Q: Which surface of the target does this binder cover? The target is a DUF3263 domain-containing protein from Dietzia, possibly just one domain of it, and the design is a 65-residue minibinder.

Target: MTDLEHKIMQFESRWWRLAGSKDTAIRDELDLTPTRYYQRLHQLISRADVHATYPVLVNRLRRRTTRRPARPTVGTLNLD

Starting design: MSERERLLRSLTVTVRFAYDLVQDNMDEIIEKGKSGKISKEEALEKLISRVESFRNFMKEVRGMI

Co-folded model of the target and the binder:
Amino acid sequence: MTDLEHKIMQFESRWWRLAGSKDTAIRDELDLTPTRYYQRLHQLISRADVHATYPVLVNRLRRRTTRRPARPTVGTLNLD
Amino acid sequence: MSERERLLRSLTVTVRFAYDLVQDNMDEIIEKGKSGKISKEEALEKLISRVESFRNFMKEVRGMI
């Protein structure tokens, strides 16, 4: 993992301690737009090396964000 | 695939992830407020800030399309 990748994961684990706007702190501390931050965080939580380094955070984020069924398997139309 | 279609697909995926993450973040604040790990006043302040941040993020996304 790069230094920036560690900073992103560490920021997400500690954001609740920040005064003020999360998105402003993303710009100031990481030099990322919020869109880039969320894109990179989403990509990071799919990686095995990131999961090994931050297991609790990755498991929590995956449960909330990547376990969504793409389609129901029985009796439902595919709605793309 | 056109560059515009690629952008819209990437933004759609990112917005879905960000929305789910905001829900997780708010649940965490609520849980900490209920358990007493933070005061209810602090929990409200953090919820307001998180909602404002998400609104600003959505304005950014709208400006990209």
């Amino acid at each position: 993992m790069t230094d920036l990748e560690h900073k992103i994961m560490q920021f997400e684990s500690r954001w609740w301690r920040l005064a003020g706007s999360k998105d402003t702190a993303i710009r100031d501390e990481l030099d990322l737009t919020p869109t880039r931050y969320y894109q990179r965080l989403h990509q990071l939580i799919s990686r095995a090396d990131v999961h090994a380094t931050y297991p609790v955070l990755v498991n929590r984020l995956r449960r909330r964000t990547t376990r969504r069924p793409a389609r129901p398997t029985v009796g439902t139309l595919n709605l793309d | 695939m056109s560059e515009r279609e690629r952008l819209l697909r990437s933004l759609t995926v990112t917005v879905r992830f960000a929305y789910d993450l905001v829900q997780d973040n708010m649940d965490e604040i609520i849980e900490k407020g209920k358990s007493g790990k933070i005061s209810k006043e602090e929990a409200l302040e953090k919820l307001i800030s998180r909602v404002e941040s998400f609104r600003n993020f959505m304005k950014e996304v709208r400006g990209m399309i």

A: Its two helices cover a mostly helical surface. Target Y38, L41, H42 and I45 form a largely nonpolar patch, and the site extends to W15, W16, P34, T35 and several arginines. Everything said here about structure and binding comes from computed predictions, not measurements.

Q: Trial 1 changes F to S at position 17. What does that ring touch?

A: From the first helix, binder F17 rests against target Y38, L41, H42, I45 and T65. The mutation is a predicted loss. Serine reaches only H42, with a hydrogen bond that probably cannot repay the lost packing.

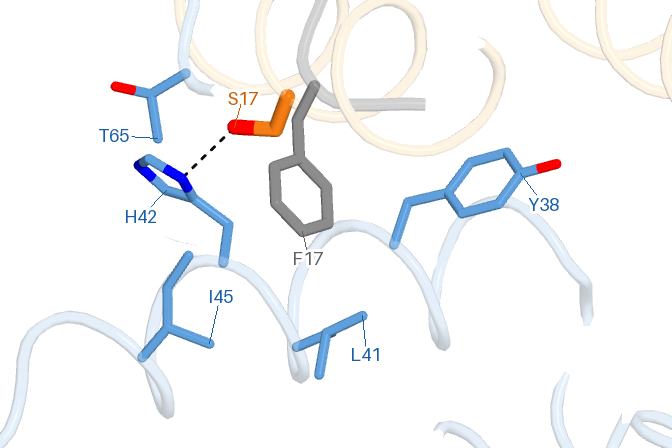
F to S at position 17, with the old side chain gray, the new one orange, and target Y38, L41, H42, I45 and T65 blue. Dashes in these pictures mark polar contacts in a single prediction; the discussion ignores those that don't recur across predictions.

Q: Trial 2 pairs L to F at position 21 with E to N at position 28. What happens?

A: Binder L21 touches target E12 and Y38, while E28 forms a salt bridge with target R60. The pair underperforms badly in silico. The binder cannot be placed reliably, so contacts offer no explanation.

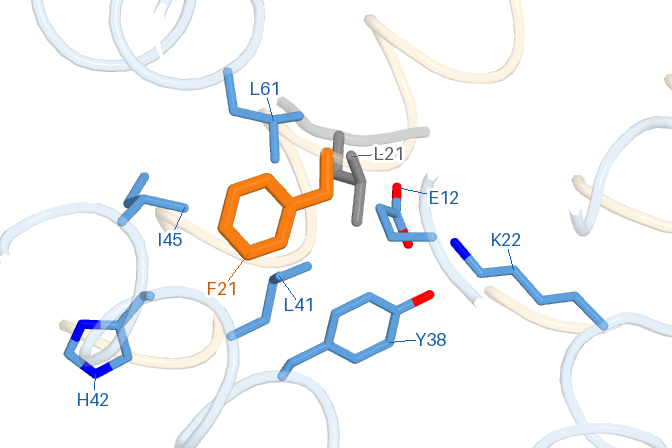
L to F at position 21, with target residues including E12, Y38 and L41.

Q: And trial 3, D to E at position 20 with D to Y at position 27?

A: Binder D20 touches target T65 and pairs with R68, while binder D27 pairs with target R64. The mutations are predicted to be tolerated, but are not kept. E20 retains only T65 and Y27 finds no lasting partner, suggesting those salt bridges matter little.

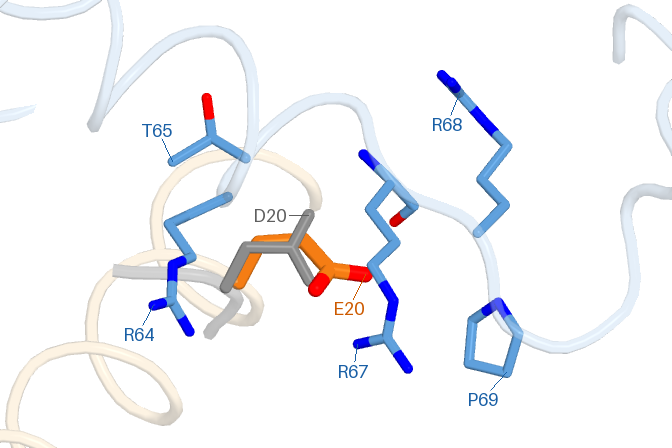
D to E at position 20, with target residues including R64, T65 and R68.

Q: Trial 4 makes D to L at position 20. How does it fare?

A: It replaces the same aspartate beside target T65 and R68. This design is expected to be a stronger binder and becomes the running best. Leucine gives up the salt bridge but stays against T65, whose methyl group may suit a nonpolar neighbor.

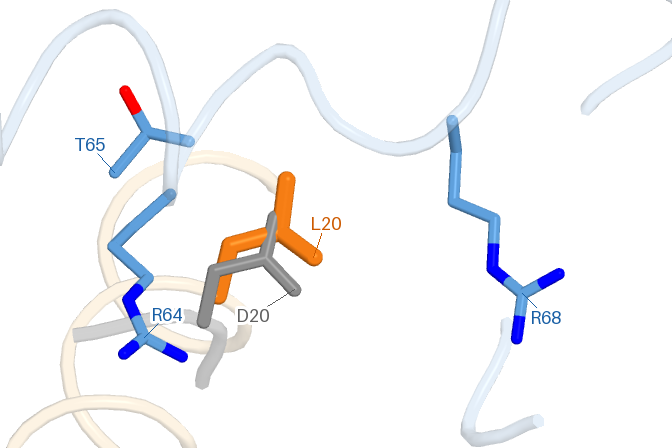
D to L at position 20, with target R64, T65 and R68.

Q: What about trial 5, S to D at position 10?

A: Binder S10 only grazes target Q39 in the running best. Aspartate is predicted to be damaging. It makes no persistent contact, and so small a change leaves the cause unclear.

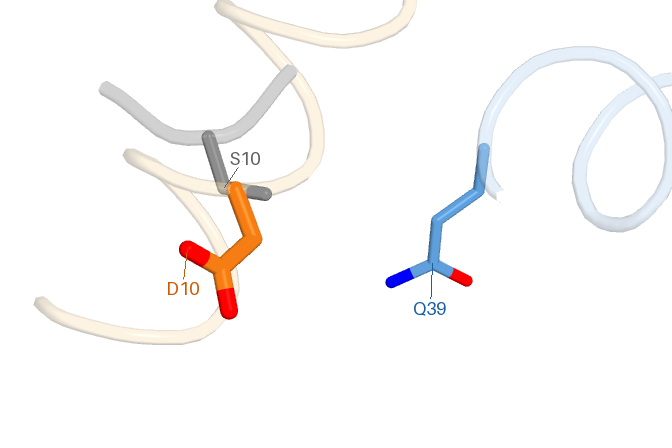
S to D at position 10, with target Q39.

Q: Trial 6 changes Y to V at position 19. Does that tyrosine meet the target?

A: Not consistently, yet the mutation underperforms in silico. Valine has no regular partner either, so the contacts do not explain the loss.

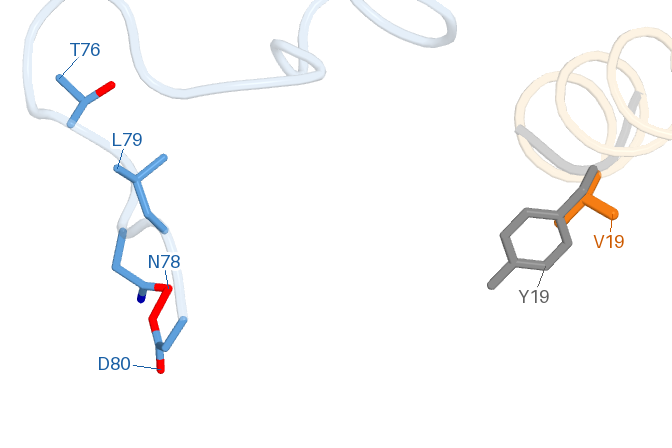
Y to V at position 19, with target T76, N78, L79 and D80.

Q: Trial 7 combines F to I at position 17 with E to D at position 60. What follows?

A: Binder F17 covers the nonpolar patch, and E60, on the second helix, hydrogen-bonds to target T35. The predicted loss is large. I17 reaches only target H42 and T65, while D60 has a salt bridge to target R27 but no bond to T35. Either smaller side chain could be responsible.

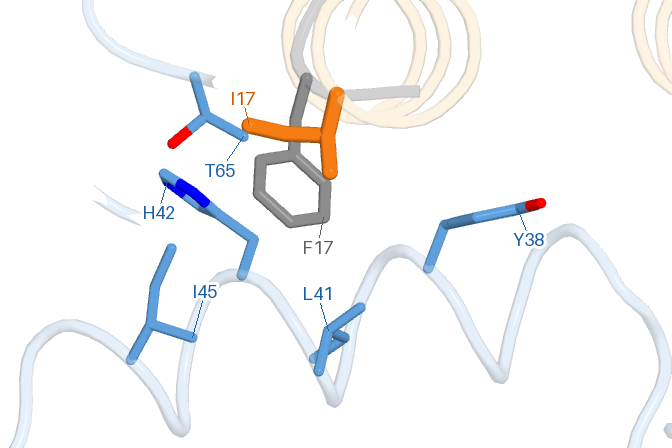
F to I at position 17, with target Y38, L41, H42, I45 and T65.

Q: And F to T at position 17, in trial 8?

A: This replaces the ring spanning the patch around target Y38 and L41, and the result is expected to be a weaker binder. Like serine, threonine touches and hydrogen-bonds to target H42 alone, probably leaving the patch underfilled.

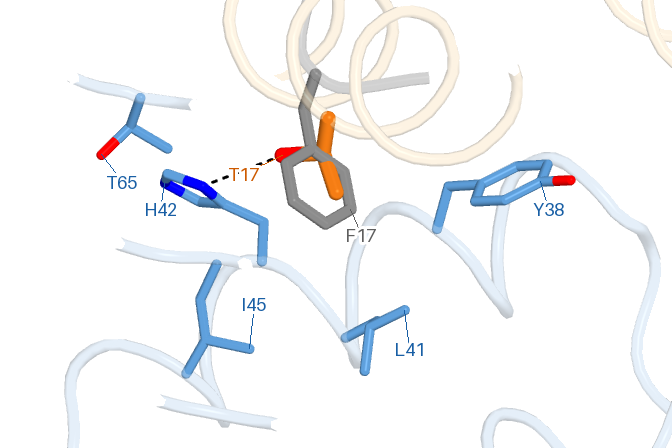
F to T at position 17, with target Y38, L41, H42, I45 and T65.

Q: Trial 9 makes F to N at position 17 and M to Y at position 64. What is predicted?

A: Binder F17 sits on that same patch, and M64 lies against target T35. Together the mutations are predicted to be severely damaging. No dependable arrangement of the complex emerges. Losing the ring is a plausible cause, but the tyrosine's effect cannot be separated out.

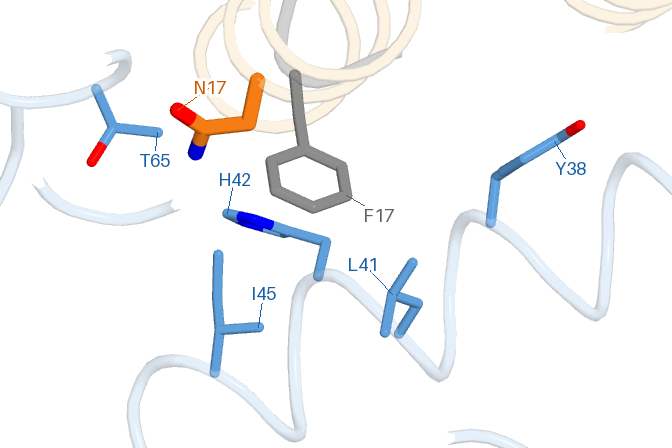
F to N at position 17, with target Y38, L41, H42, I45 and T65.

Q: What does trial 10, T to Y at position 12, do?

A: Binder T12, on the first helix, has no stable contact with the target. The mutation is a predicted gain and joins L20 in the running best. Tyrosine has no stable contact either. Elsewhere, binder S53 regains a hydrogen bond to the target K22 backbone and binder N25 loses one to target E12, which leaves the gain unexplained.

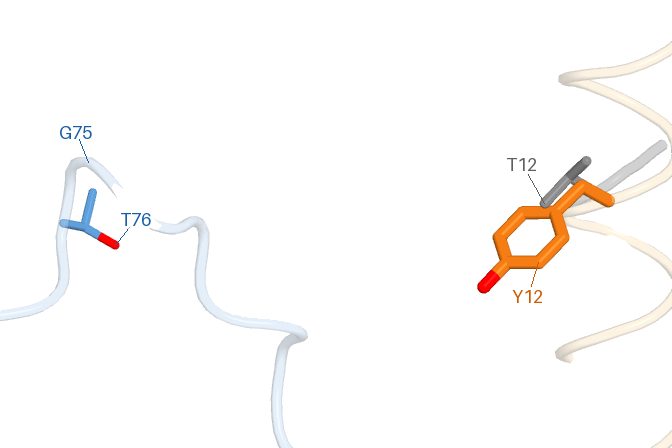
T to Y at position 12, with target G75 and T76.

Q: Trial 11 changes F to I at position 57. Where does that sit?

A: On the second helix, against target P34, T35 and Y38. The variant is expected to be a much weaker binder. Isoleucine keeps P34 and Y38 but loses T35, suggesting that a broad ring fits this surface better than a branched chain.

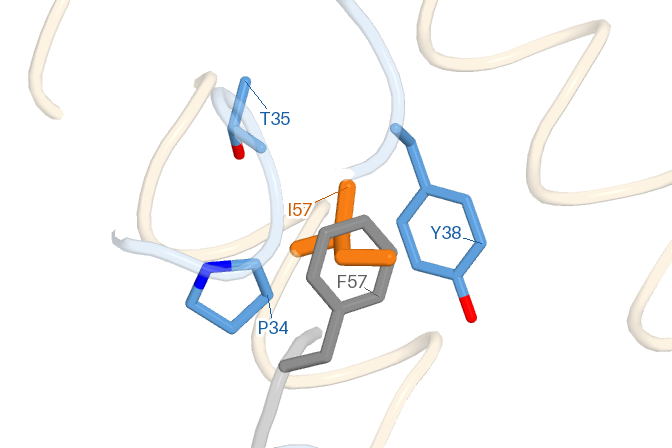
F to I at position 57, with target P34, T35 and Y38.

Q: How about trial 12, L to K at position 11 with L to I at position 21?

A: Binder L11 just brushes target T35, and L21 meets target E12 and Y38. The design underperforms by a wide margin in silico. K11 has no lasting contact, while I21 lies against target Y38, L41 and T65. Binder E60 also loses its bond to the T35 backbone, so either mutation may disturb how the helices sit.

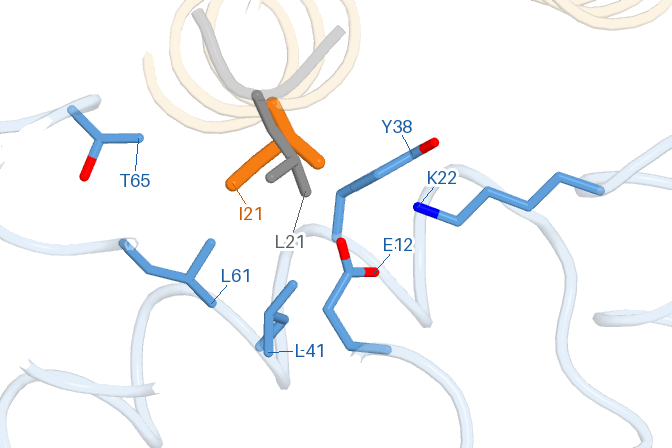
L to I at position 21, with target residues including E12, Y38, L41 and T65.

Q: And trial 13, V to E at position 13?

A: Binder V13 makes marginal contact with target H42. A large predicted loss follows. Glutamate's contact is equally faint, so the cause is uncertain, though a charge beside the nonpolar patch may be costly.

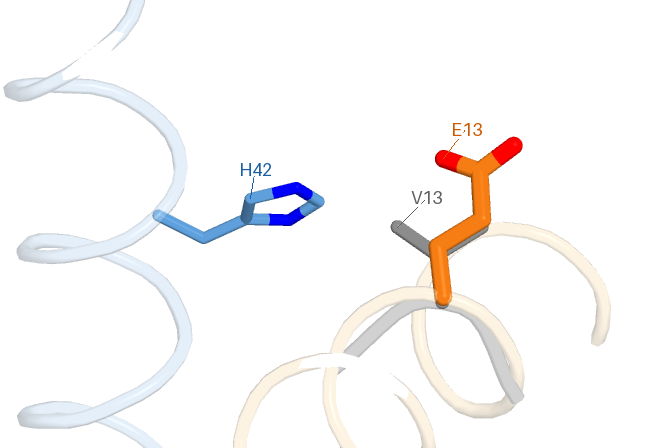
V to E at position 13, with target H42.

Q: Trial 14 pairs L to E at position 21 with M to T at position 64. What comes of it?

A: Binder L21 touches target E12 and Y38, and M64 touches target T35. The pair is predicted to be highly damaging. E21 gains a salt bridge to target K22 and a hydrogen bond to Y38, but sits near the negative E12, while T64 loses T35. Repulsion and lost packing could both contribute.

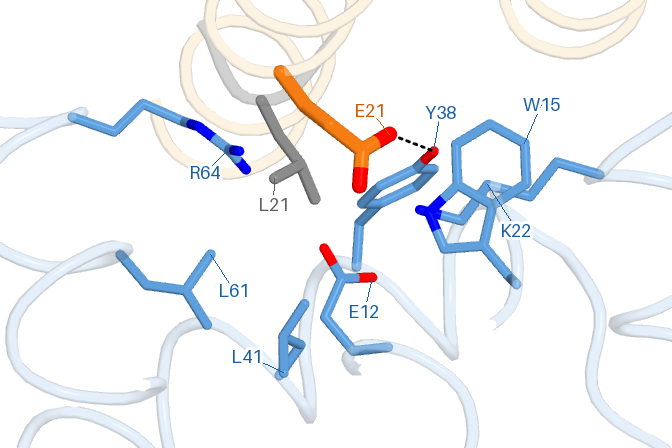
L to E at position 21, with target residues including E12, K22, Y38 and R64.

Q: Trial 15 reverses a charge, R to E at position 50. What surrounds it?

A: Binder R50 lies against target W15 and the similarly positive K22, and hydrogen-bonds to target Y38. The reversal underperforms in silico. Glutamate keeps only W15, so arginine's reach and hydrogen bond probably outweigh any repulsion.

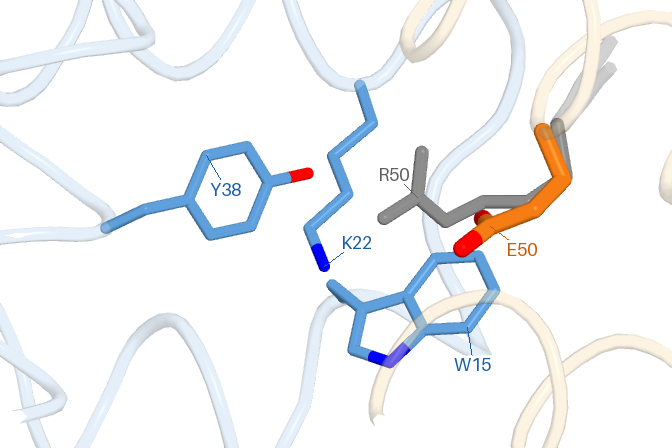
R to E at position 50, with target W15, K22 and Y38.

Q: What about V to R at position 22, in trial 16?

A: Binder V22 skims target Y38. The mutant is expected to be a far weaker binder. Arginine pairs with target D23 and hydrogen-bonds to Y38, but binder K46 loses its hold on target W16. Making room for the long side chain may displace the second helix.

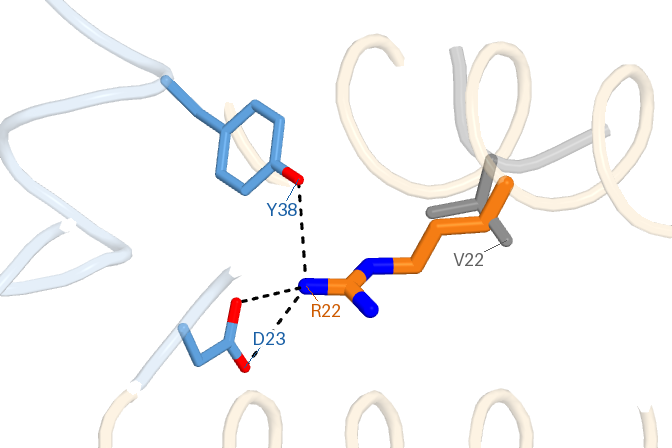
V to R at position 22, with target D23 and Y38.

Q: Trial 17 combines Q to L at position 23 with K to R at position 46. What happens?

A: Binder Q23 has no regular target partner, while K46 rests on target W16 and hydrogen-bonds to its backbone. The pair is predicted to be advantageous, and both enter the running best. L23 still lacks a partner, and R46 lies against target W15, near the positive R17. The binder shifts, bringing its V13 onto target H42 and its L21 onto target L61 and T65, while salt bridges to target R60 disappear. Better nonpolar packing may explain the gain, but neither mutation can be credited alone.

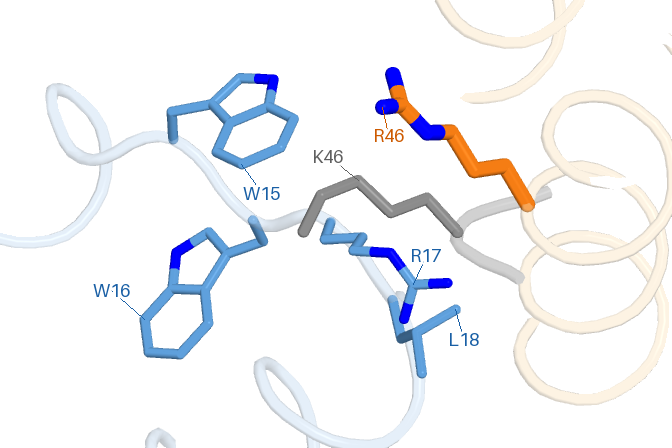
K to R at position 46, with target W15, W16, R17 and L18.

Q: Trial 18 repeats V to E at position 13 on this running best. How does it fare here?

A: Binder V13 now sits against target H42. The predicted loss is again large. Glutamate only grazes H42, and binder E42 and E45 lose their salt bridges to target R17. A compact nonpolar residue seems to suit this spot in both arrangements.

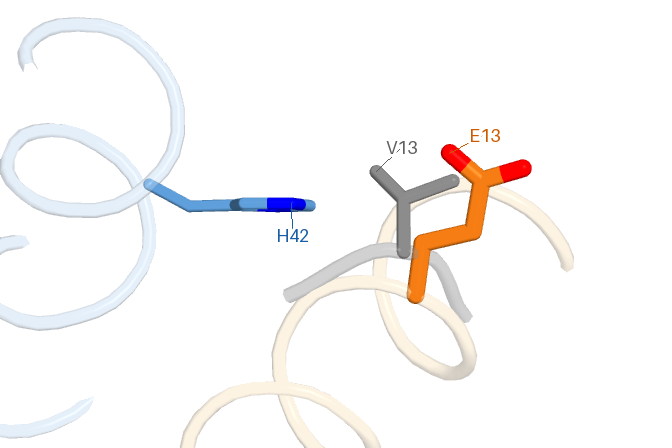
V to E at position 13, with target H42.

Q: Which design is best overall?

A: The one from trial 17, carrying T to Y at position 12, D to L at position 20, Q to L at position 23 and K to R at position 46. It is expected to be a much stronger binder than the start, and its interface is predicted with confidence.

Final design: MSERERLLRSLYVTVRFAYLLVLDNMDEIIEKGKSGKISKEEALERLISRVESFRNFMKEVRGMI

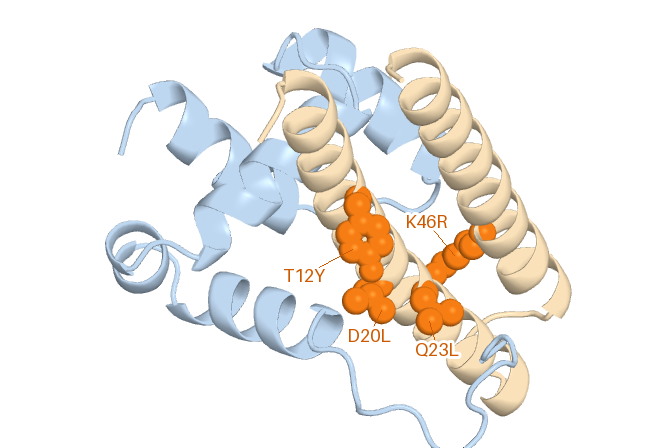
The whole final complex, with the target pale blue, the binder pale orange and side chains that differ from the start as orange spheres.

Q: So what does this target want from a binder?

A: The predictions favor aromatic anchors on both helices: binder F17 across target Y38, L41, H42, I45 and T65, and binder F57 on target P34 and T35. Around F17 they favor nonpolar side chains, namely V13, L20 and probably L21, although that leucine only ever changes alongside another residue.

On the polar side, they prefer arginine to glutamate at binder position 50. The best model also sets acids against target arginines: binder D24 and E28 with R64, E42 and E45 with R17, and E60 with R27, alongside its hydrogen bonds to target T35. Binder Y12 and Y19 are favored for reasons the contacts do not reveal, and L23 and R46 are supported only as a pair.

The predictions argue against shrinking either anchor, placing acids at binder positions 10 or 13, or putting arginine at position 22. They also caution against judging a mutation by a new salt bridge or hydrogen bond, since several variants gain one while losing packing, and are expected to bind more weakly.